Q: What is the target, and where does the binder sit on it?

A: It is an Actinomycetes protein of the polyketide cyclase/dehydrase/lipid transport family. The site spans a helix and neighboring loops, with both nonpolar and charged side chains.

Q: Here is the target sequence: MPNTQWTENVDAPFHRVLELLRDKVENPQKYVSAVRSSRILERGEGHVLREMYQPSPGDLTIRERITEHELPDGVDVVFEYVDNPTYVGAFHNTAVRAGRGVELTYLMDWRPRPGVDDPIAPDVAEAMMRDGVRHLKRLAETPAQGH

And here is the starting minibinder, 94 residues long: MTEEERIKIFIDLAKEILRVLVINRDEKTVKEKIKELAKILGGFEEVRKYVEALRDFYEALIDDDDDDDDDFFLFQLIVFFLIALIQFVRRLQR

Computed backbone of the complex, before any changes:
């Protein structure tokens, strides 16, 4: 699967976008509806190991090593799959200051393991990135009274 | 038709539903294809229950036409549910 990404310009302060990205790390159930619960398994130097639970179908447990990388004009939050039976690689949430707003990018840099049939076609993956970015954009552009 | 063939047909149709749901957003087609999906693995009770849940989730989505984040959240739930269902059914071939 080739790398898939989607970028939107967000009409909101950088600190608001960063706050949402960090909240998504700590509280993924607020952003990913399939997640029932999550827990931080480890907080280490420069990383968080997070486990998420998706109860149906199949009682899925998803582990990610999450790192936050400072950029000259922004941040790159990287979610790397850990011991995932289907996928190897990472998902990037990149926020870069752009004028008075933020250029927000979701990048899928992951692929199915050899011999594993991928349930997600590339064009579906791109649309999911688009929808995810647009959702975070809507949250960031909405006054901080709720989700 | 063998069980393996039926599982493959189920997975192919479920992938098609995922595509129509996410790309085309064609409400009528999604509803029709979920009904077809329900007919394929009638002997697998857990699969039947999951497909019925998928149908119920989608009917709730289209009945609640608010254009806010709640609609997106339910839409996203349906997408992830369908992806997980495909993975679950694939494991039945073990």
């Amino acid at each position: 699967m080739p790398n898939t990404q989607w970028t939107e310009n967000v009409d909101a302060p950088f600190h608001r976008v960063l706050e949402l990205l960090r909240d998504k790390v700590e509280n993924p159930q607020k952003y990913v509806s399939a997640v029932r619960s999550s827990r931080i398994l480890e907080r280490g130097e420069g990383h968080v190991l997070r486990e998420m639970y998706q109860p149906s179908p199949g009682d899925l447990t998803i582990r990610e090593r999450i790192t936050e990388h400072e950029l000259p004009d922004g941040v790159d939050v990287v979610f790397e799959y850990v011991d995932n039976p289907t996928y190897v690689g990472a998902f990037h949430n990149t926020a870069v200051r752009a004028g008075r707003g933020v250029e927000l990018t979701y990048l899928m840099d992951w692929r199915p393991r050899p011999g594993v049939d991928d349930p997600i076609a590339p064009d579906v993956a791109e649309a999911m990135m688009r929808d995810g970015v647009r959702h975070l954009k809507r949250l960031a552009e909405t006054p901080a009274q709720g989700h | 038709m063998t069980e393996e063939e039926r599982i493959k047909i189920f997975i192919d149709l479920a992938k098609e539903i995922l595509r129509v749901l996410v790309i085309n957003r064609d409400e009528k087609t999604v509803k029709e294809k979920i009904k077809e999906l329900a007919k394929i693995l009638g002997g697998f009770e857990e699969v039947r229950k999951y497909v019925e849940a998928l149908r119920d989730f989608y009917e709730a989505l289209i009945d609640d036409d608010d254009d806010d984040d709640d609609d997106f959240f339910l839409f996203q739930l349906i997408v992830f549910f369908l992806i997980a269902l495909i993975q679950f059914v694939r494991r039945l071939q073990r």

How is each candidate judged?

A: It is compared with the template, the best design so far. All structures and binding changes are computed predictions, not measurements.

Q: What does A84→V do in the binder's helix 4?

A: This candidate is predicted to bind much more weakly. A84 rests against the target's loop residue P57, and with valine the binder cannot be placed reliably. The branched side chain probably needs more room than the loop allows. The template keeps alanine.

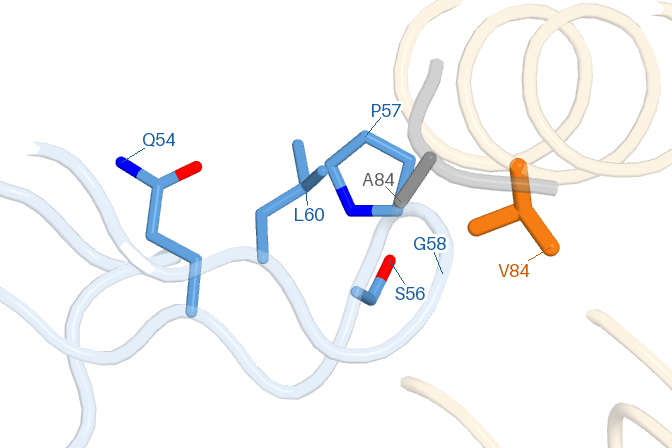
A84→V, with the old side chain in gray, the new one in orange and target residues Q54, S56, P57, G58 and L60 in blue. Throughout, dashed lines are the polar contacts of just the one model drawn; a bond that most other predictions lack is treated as absent in the text.

Q: What about F72→Y/F73→L, earlier in that helix?

A: Predicted affinity rises, and this candidate becomes the template. Y72 lies against the target's D131 and H135 as phenylalanine does, and its hydroxyl may suit those polar neighbors. L73 keeps the contact and backbone hydrogen bond with the target's S33, but gives up the ring's contacts with target residues K30 and Y31. Since the edits come together, neither can take the credit alone.

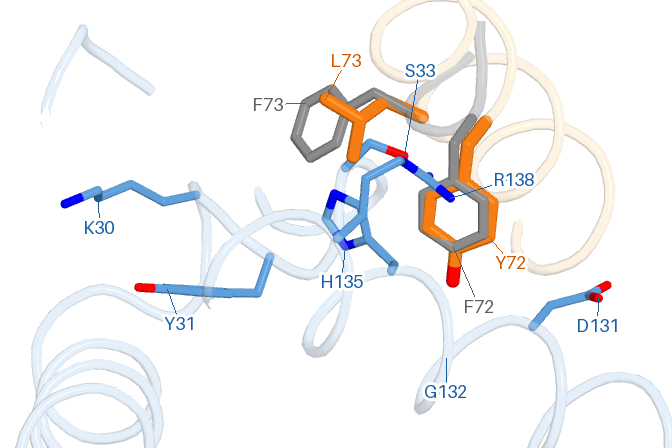
F72→Y/F73→L beside target residues K30, Y31, S33, D131 and H135.

Q: And R90→Q, toward the end of helix 4?

A: The edit is predicted to strengthen binding and is carried forward. In the template, R90 forms a salt bridge with D117 in a target loop. Glutamine instead hydrogen-bonds to both the side chain and the backbone of that aspartate. A shorter, neutral amide may fit this loop better than a long, flexible charged group.

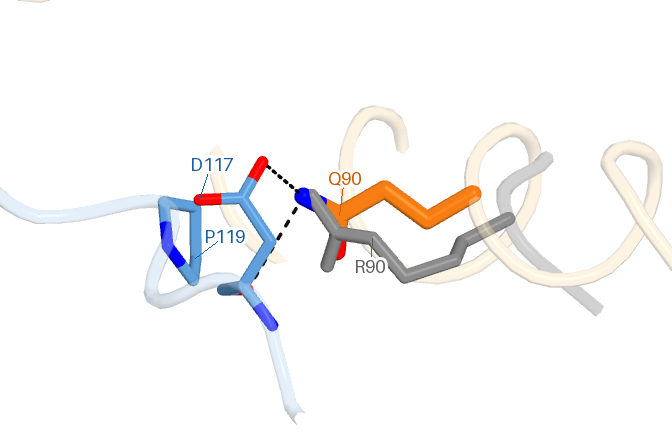
R90→Q with target residues D117 and P119.

Q: How does Y72→F/F80→G fare?

A: It is computed to be strongly unfavorable, so the template stands. F72 still meets the target's D131 and H135, but glycine loses the hold that F80 has on the target's V32, A34 and M128. The binder's Q76 also loses its contact with V32 and its hydrogen bonds to the target backbone at Y31 and S33, while the binder's F88 gains a contact with the target's P57. An emptied hydrophobic patch and a helix loosened by glycine are likely causes, though the edits are not tested separately.

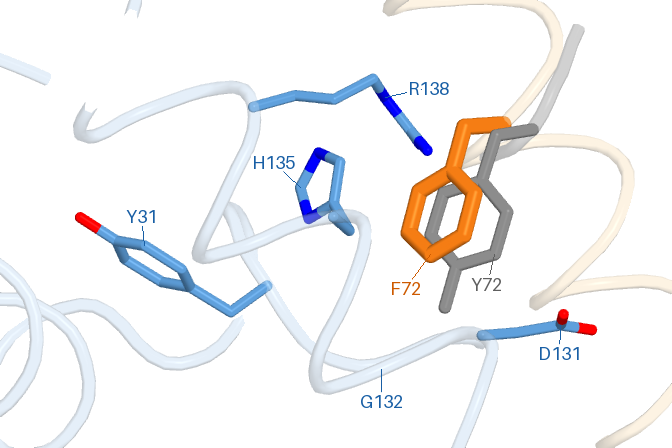
Y72→F among target residues Y31, D131, G132, H135 and R138.

Q: What happens with R6→K in helix 1?

A: Predicted affinity is essentially unchanged. Neither side chain makes lasting contact with the target, and the edit preserves the positive charge. The template retains arginine.

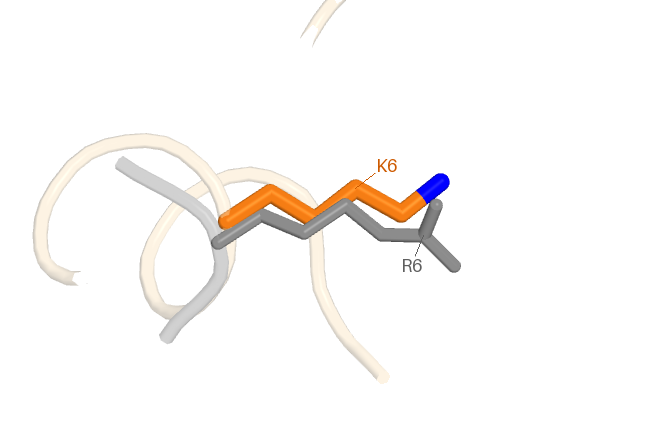
R6→K, with no target residue near enough to be drawn.

Q: What does Y72→L do?

A: It is predicted to impair binding severely and is dropped. Tyrosine lies along the target's helix at D131 and H135, whereas the leucine candidate has no dependable bound arrangement. Both phenylalanine and tyrosine make those contacts, which suggests that this surface favors a flat aromatic ring over a branched aliphatic group.

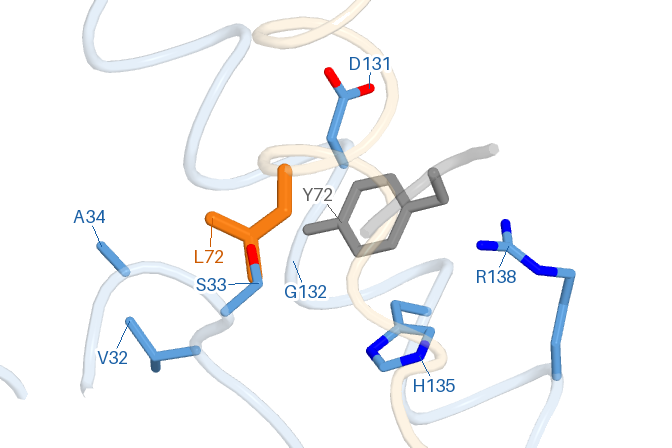
Y72→L laid onto the template's pose, near target residues including D131, G132, H135 and R138.

Q: How about L77→I/F81→V, in the middle of helix 4?

A: Predicted affinity falls sharply, and neither edit is kept. L77 touches the target's S33 and A34 and makes a backbone hydrogen bond to S33; isoleucine retains only the packing against S33. F81 reaches the target's S56 and P57, which valine does not. New contacts from the binder's K15 to the target's P119, and the binder's Y50 to S56, do not compensate. Both replacements branch close to the backbone, which may cost reach and helix stability.

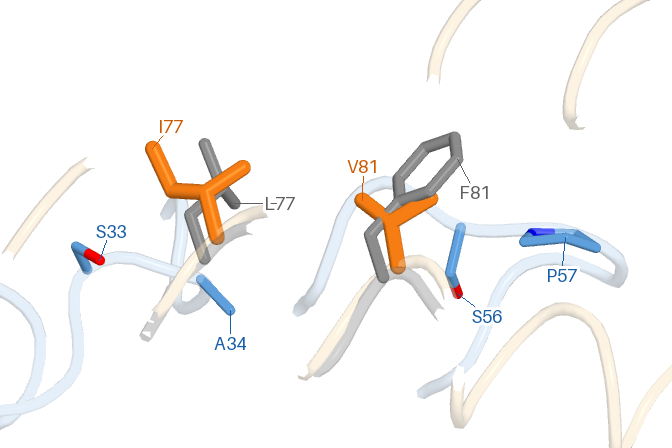
L77→I/F81→V with target residues S33, A34, S56 and P57.

Q: What comes of L18→M/Y50→W, in helices 1 and 3?

A: The pair is predicted to weaken binding and is set aside. L18 sits against the target's V124, while methionine only grazes V124 and P119. W50 keeps tyrosine's contact with the target's P57 and adds S56. Elsewhere, the binder's K15 and V22 gain contacts, but its Q76, F80 and F81 lose their links to the target's Y31, M128 and S56, respectively. The edits may shift helix 4 slightly out of its seat.

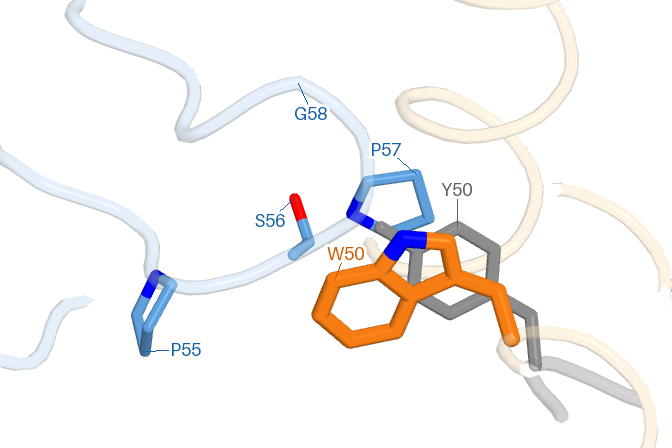
Y50→W beside target residues P55, S56, P57 and G58.

Q: And L18→N/Q90→N?

A: This candidate is predicted to bind far more weakly, leaving the template as it is. No trustworthy complex emerges, so only the old contacts offer clues. Asparagine puts a polar group where L18 meets the target's nonpolar V124, and at binder position 90 it may be too short to reproduce glutamine's hydrogen bonds to the target's D117. Either or both could be responsible.

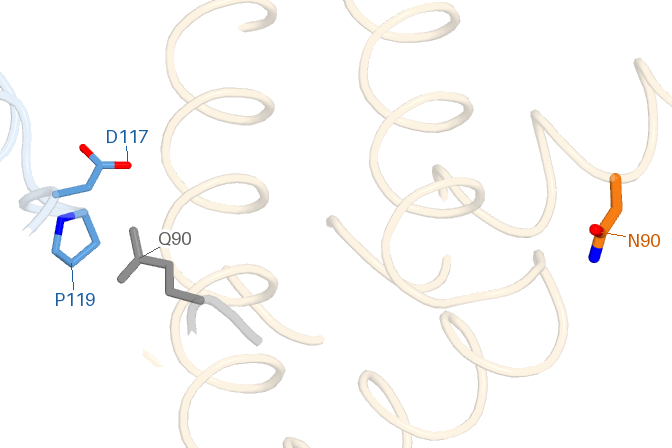
Q90→N laid onto the template's pose, with target residues D117 and P119.

Q: What is the effect of V22→A in helix 1?

A: It is computed to be highly unfavorable, so valine stays. V22 touches the target's V124, and alanine loses that contact. The binder's F81 also parts from the target's S56. This small hydrophobic contact may therefore help position the binder as a whole.

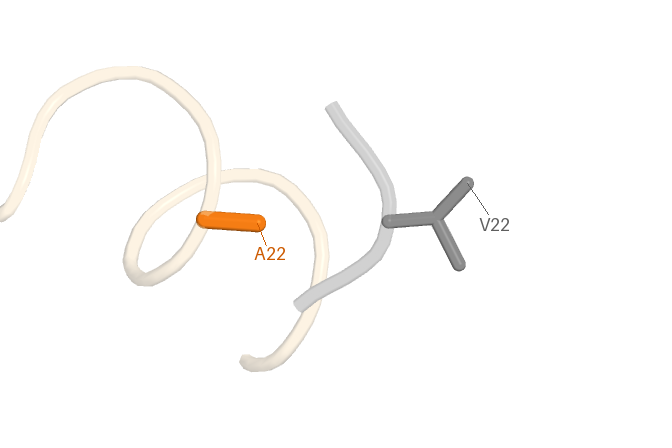
V22→A, with the old binder laid onto the new pose and no target residue close enough to show.

Q: What about L73→W?

A: The candidate is predicted to bind about as tightly as the template, which keeps leucine. Tryptophan preserves the interactions with the target's S33 and spreads over its K30, Y31 and V32. The binder also gains contacts with the target's G58 and P119. These additions bring no clear benefit, and the contacts alone do not explain why.

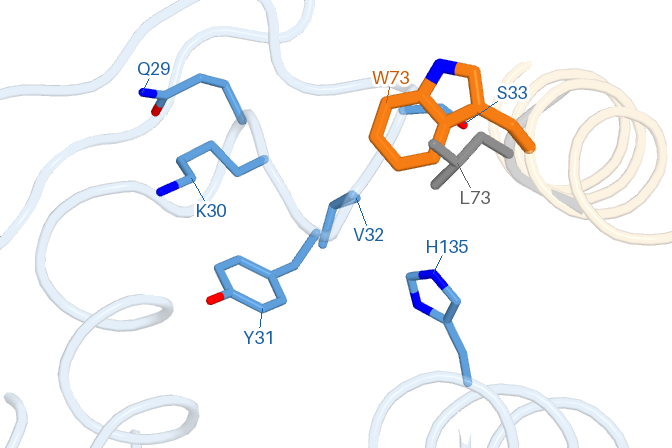
L73→W among target residues Q29, K30, Y31, V32, S33 and H135.

Q: How does A53→D in helix 3 turn out?

A: It is computed to be roughly neutral and is not adopted. Neither alanine nor aspartate engages the target consistently, so the new charge probably lies too far from the interface to matter.

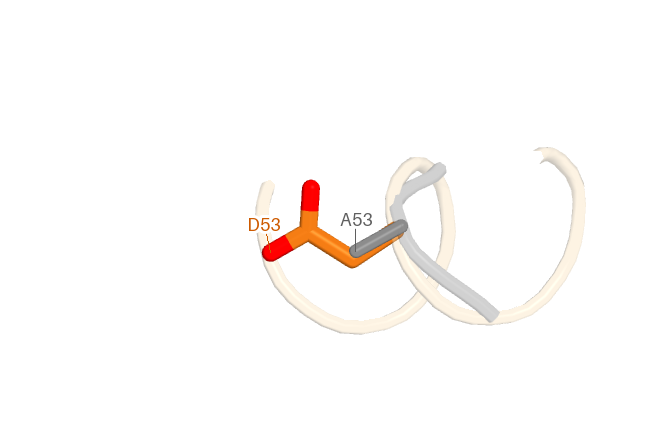
A53→D, with no target residue within drawing range.

Q: What does K15→Y/F88→L do?

A: Predicted affinity falls steeply, and the template is unchanged. K15 in helix 1 forms a salt bridge with the target's D117, while F88 in helix 4 only brushes the target's P57 and G58. The edited binder has no reliable placement. Losing the charge pair is a plausible cause, but an effect of the leucine cannot be excluded.

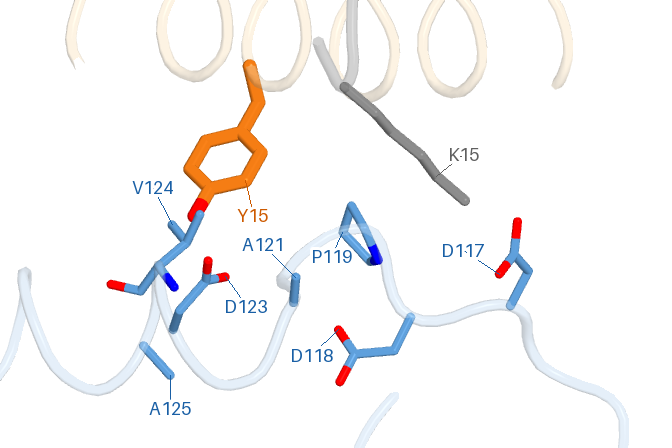
K15→Y laid onto the template's pose, near target residues including D117, D118, P119 and D123.

Q: And I23→V in helix 1?

A: Predicted binding stays about level, so isoleucine remains. Valine touches the same target residues, D123 and V124, and the binder's V22 and Q87 pick up contacts with the target's A127 and T86, respectively. A slightly smaller branched hydrophobic residue seems sufficient here.

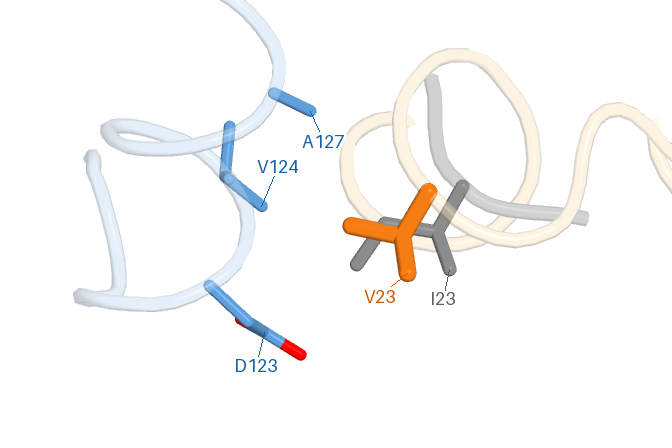
I23→V with target residues D123, V124 and A127.

Q: What happens with K15→R/I23→Q?

A: The pair is predicted to weaken binding greatly and is not kept. In the template, K15 pairs with the target's D117 and I23 lies against its D123 and V124; the candidate's bound position is too uncertain to assign contacts. Arginine preserves the charge, so suspicion falls on polar glutamine beside V124, although arginine's different shape could also contribute.

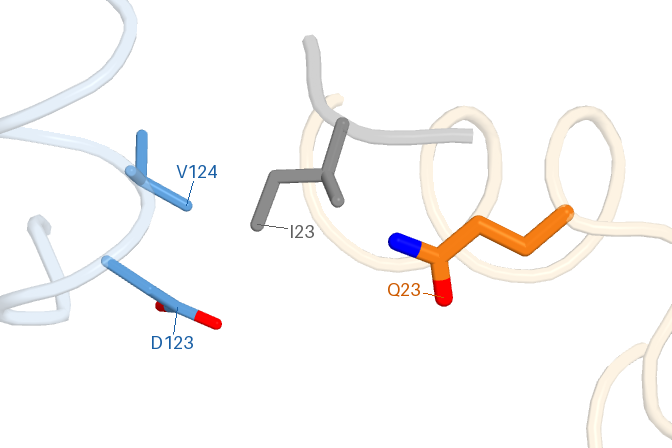
I23→Q laid onto the template's pose, beside target residues D123 and V124.

Q: How does L77→V/A84→T fare?

A: It is predicted to impair binding heavily, and both edits are discarded. L77 normally meets the target's S33 and A34, and A84 its P57, but this candidate gives no convincing complex. Threonine is branched much like valine and may crowd P57, as proposed for A84→V. Shortening L77 could add to the loss.

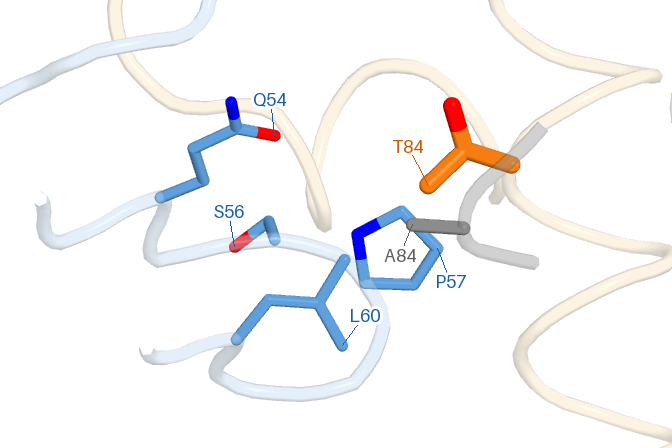
A84→T with target residues Q54, S56, P57 and L60.

Q: Which design comes out best overall?

A: The one carrying F72→Y/F73→L/R90→Q. It is predicted to bind more tightly than the starting design, with a confidently modelled interface.

Its sequence is: MTEEERIKIFIDLAKEILRVLVINRDEKTVKEKIKELAKILGGFEEVRKYVEALRDFYEALIDDDDDDDDDYLLFQLIVFFLIALIQFVQRLQR

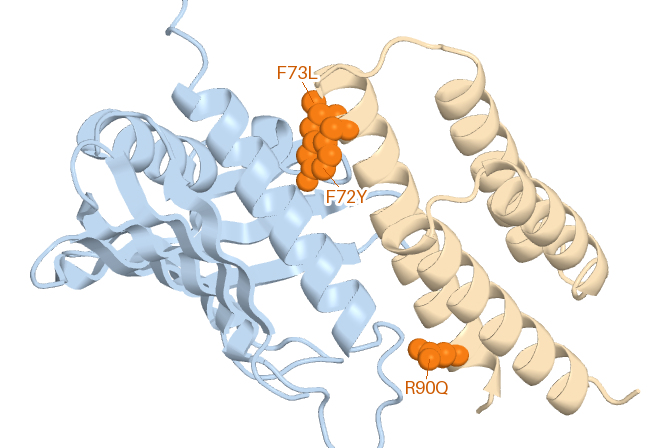
The final complex, with the target in pale blue, the binder in pale orange and the side chains that differ from the start as orange spheres.

Q: What does this target want from a binder?

A: The predictions favor a closely fitted hydrophobic face on helix 4. There, F80 covers the target's V32, A34 and M128, L77 meets its S33 and A34, and F81 and a small A84 lie against its P57. They also favor an aromatic ring at binder position 72, against the target's D131 and H135, while position 73 accepts leucine or tryptophan. On helix 1, the preference is for nonpolar L18, V22 and isoleucine or valine at 23, gathered around the target's V124.

Polar contacts complete the modelled interface: the binder's Q76 hydrogen-bonds to the target's Y31 and S33, and the binder's K15 and Q90 engage the target's D117, with glutamine preferred to arginine at 90.

The clearest things to avoid, according to the predictions, are branching at binder position 84, losing the ring at 72 and trimming V22. Paired edits also argue, less directly, against shrinking F80 or F81, putting isoleucine or valine at 77, replacing K15, or making positions 18 and 23 polar.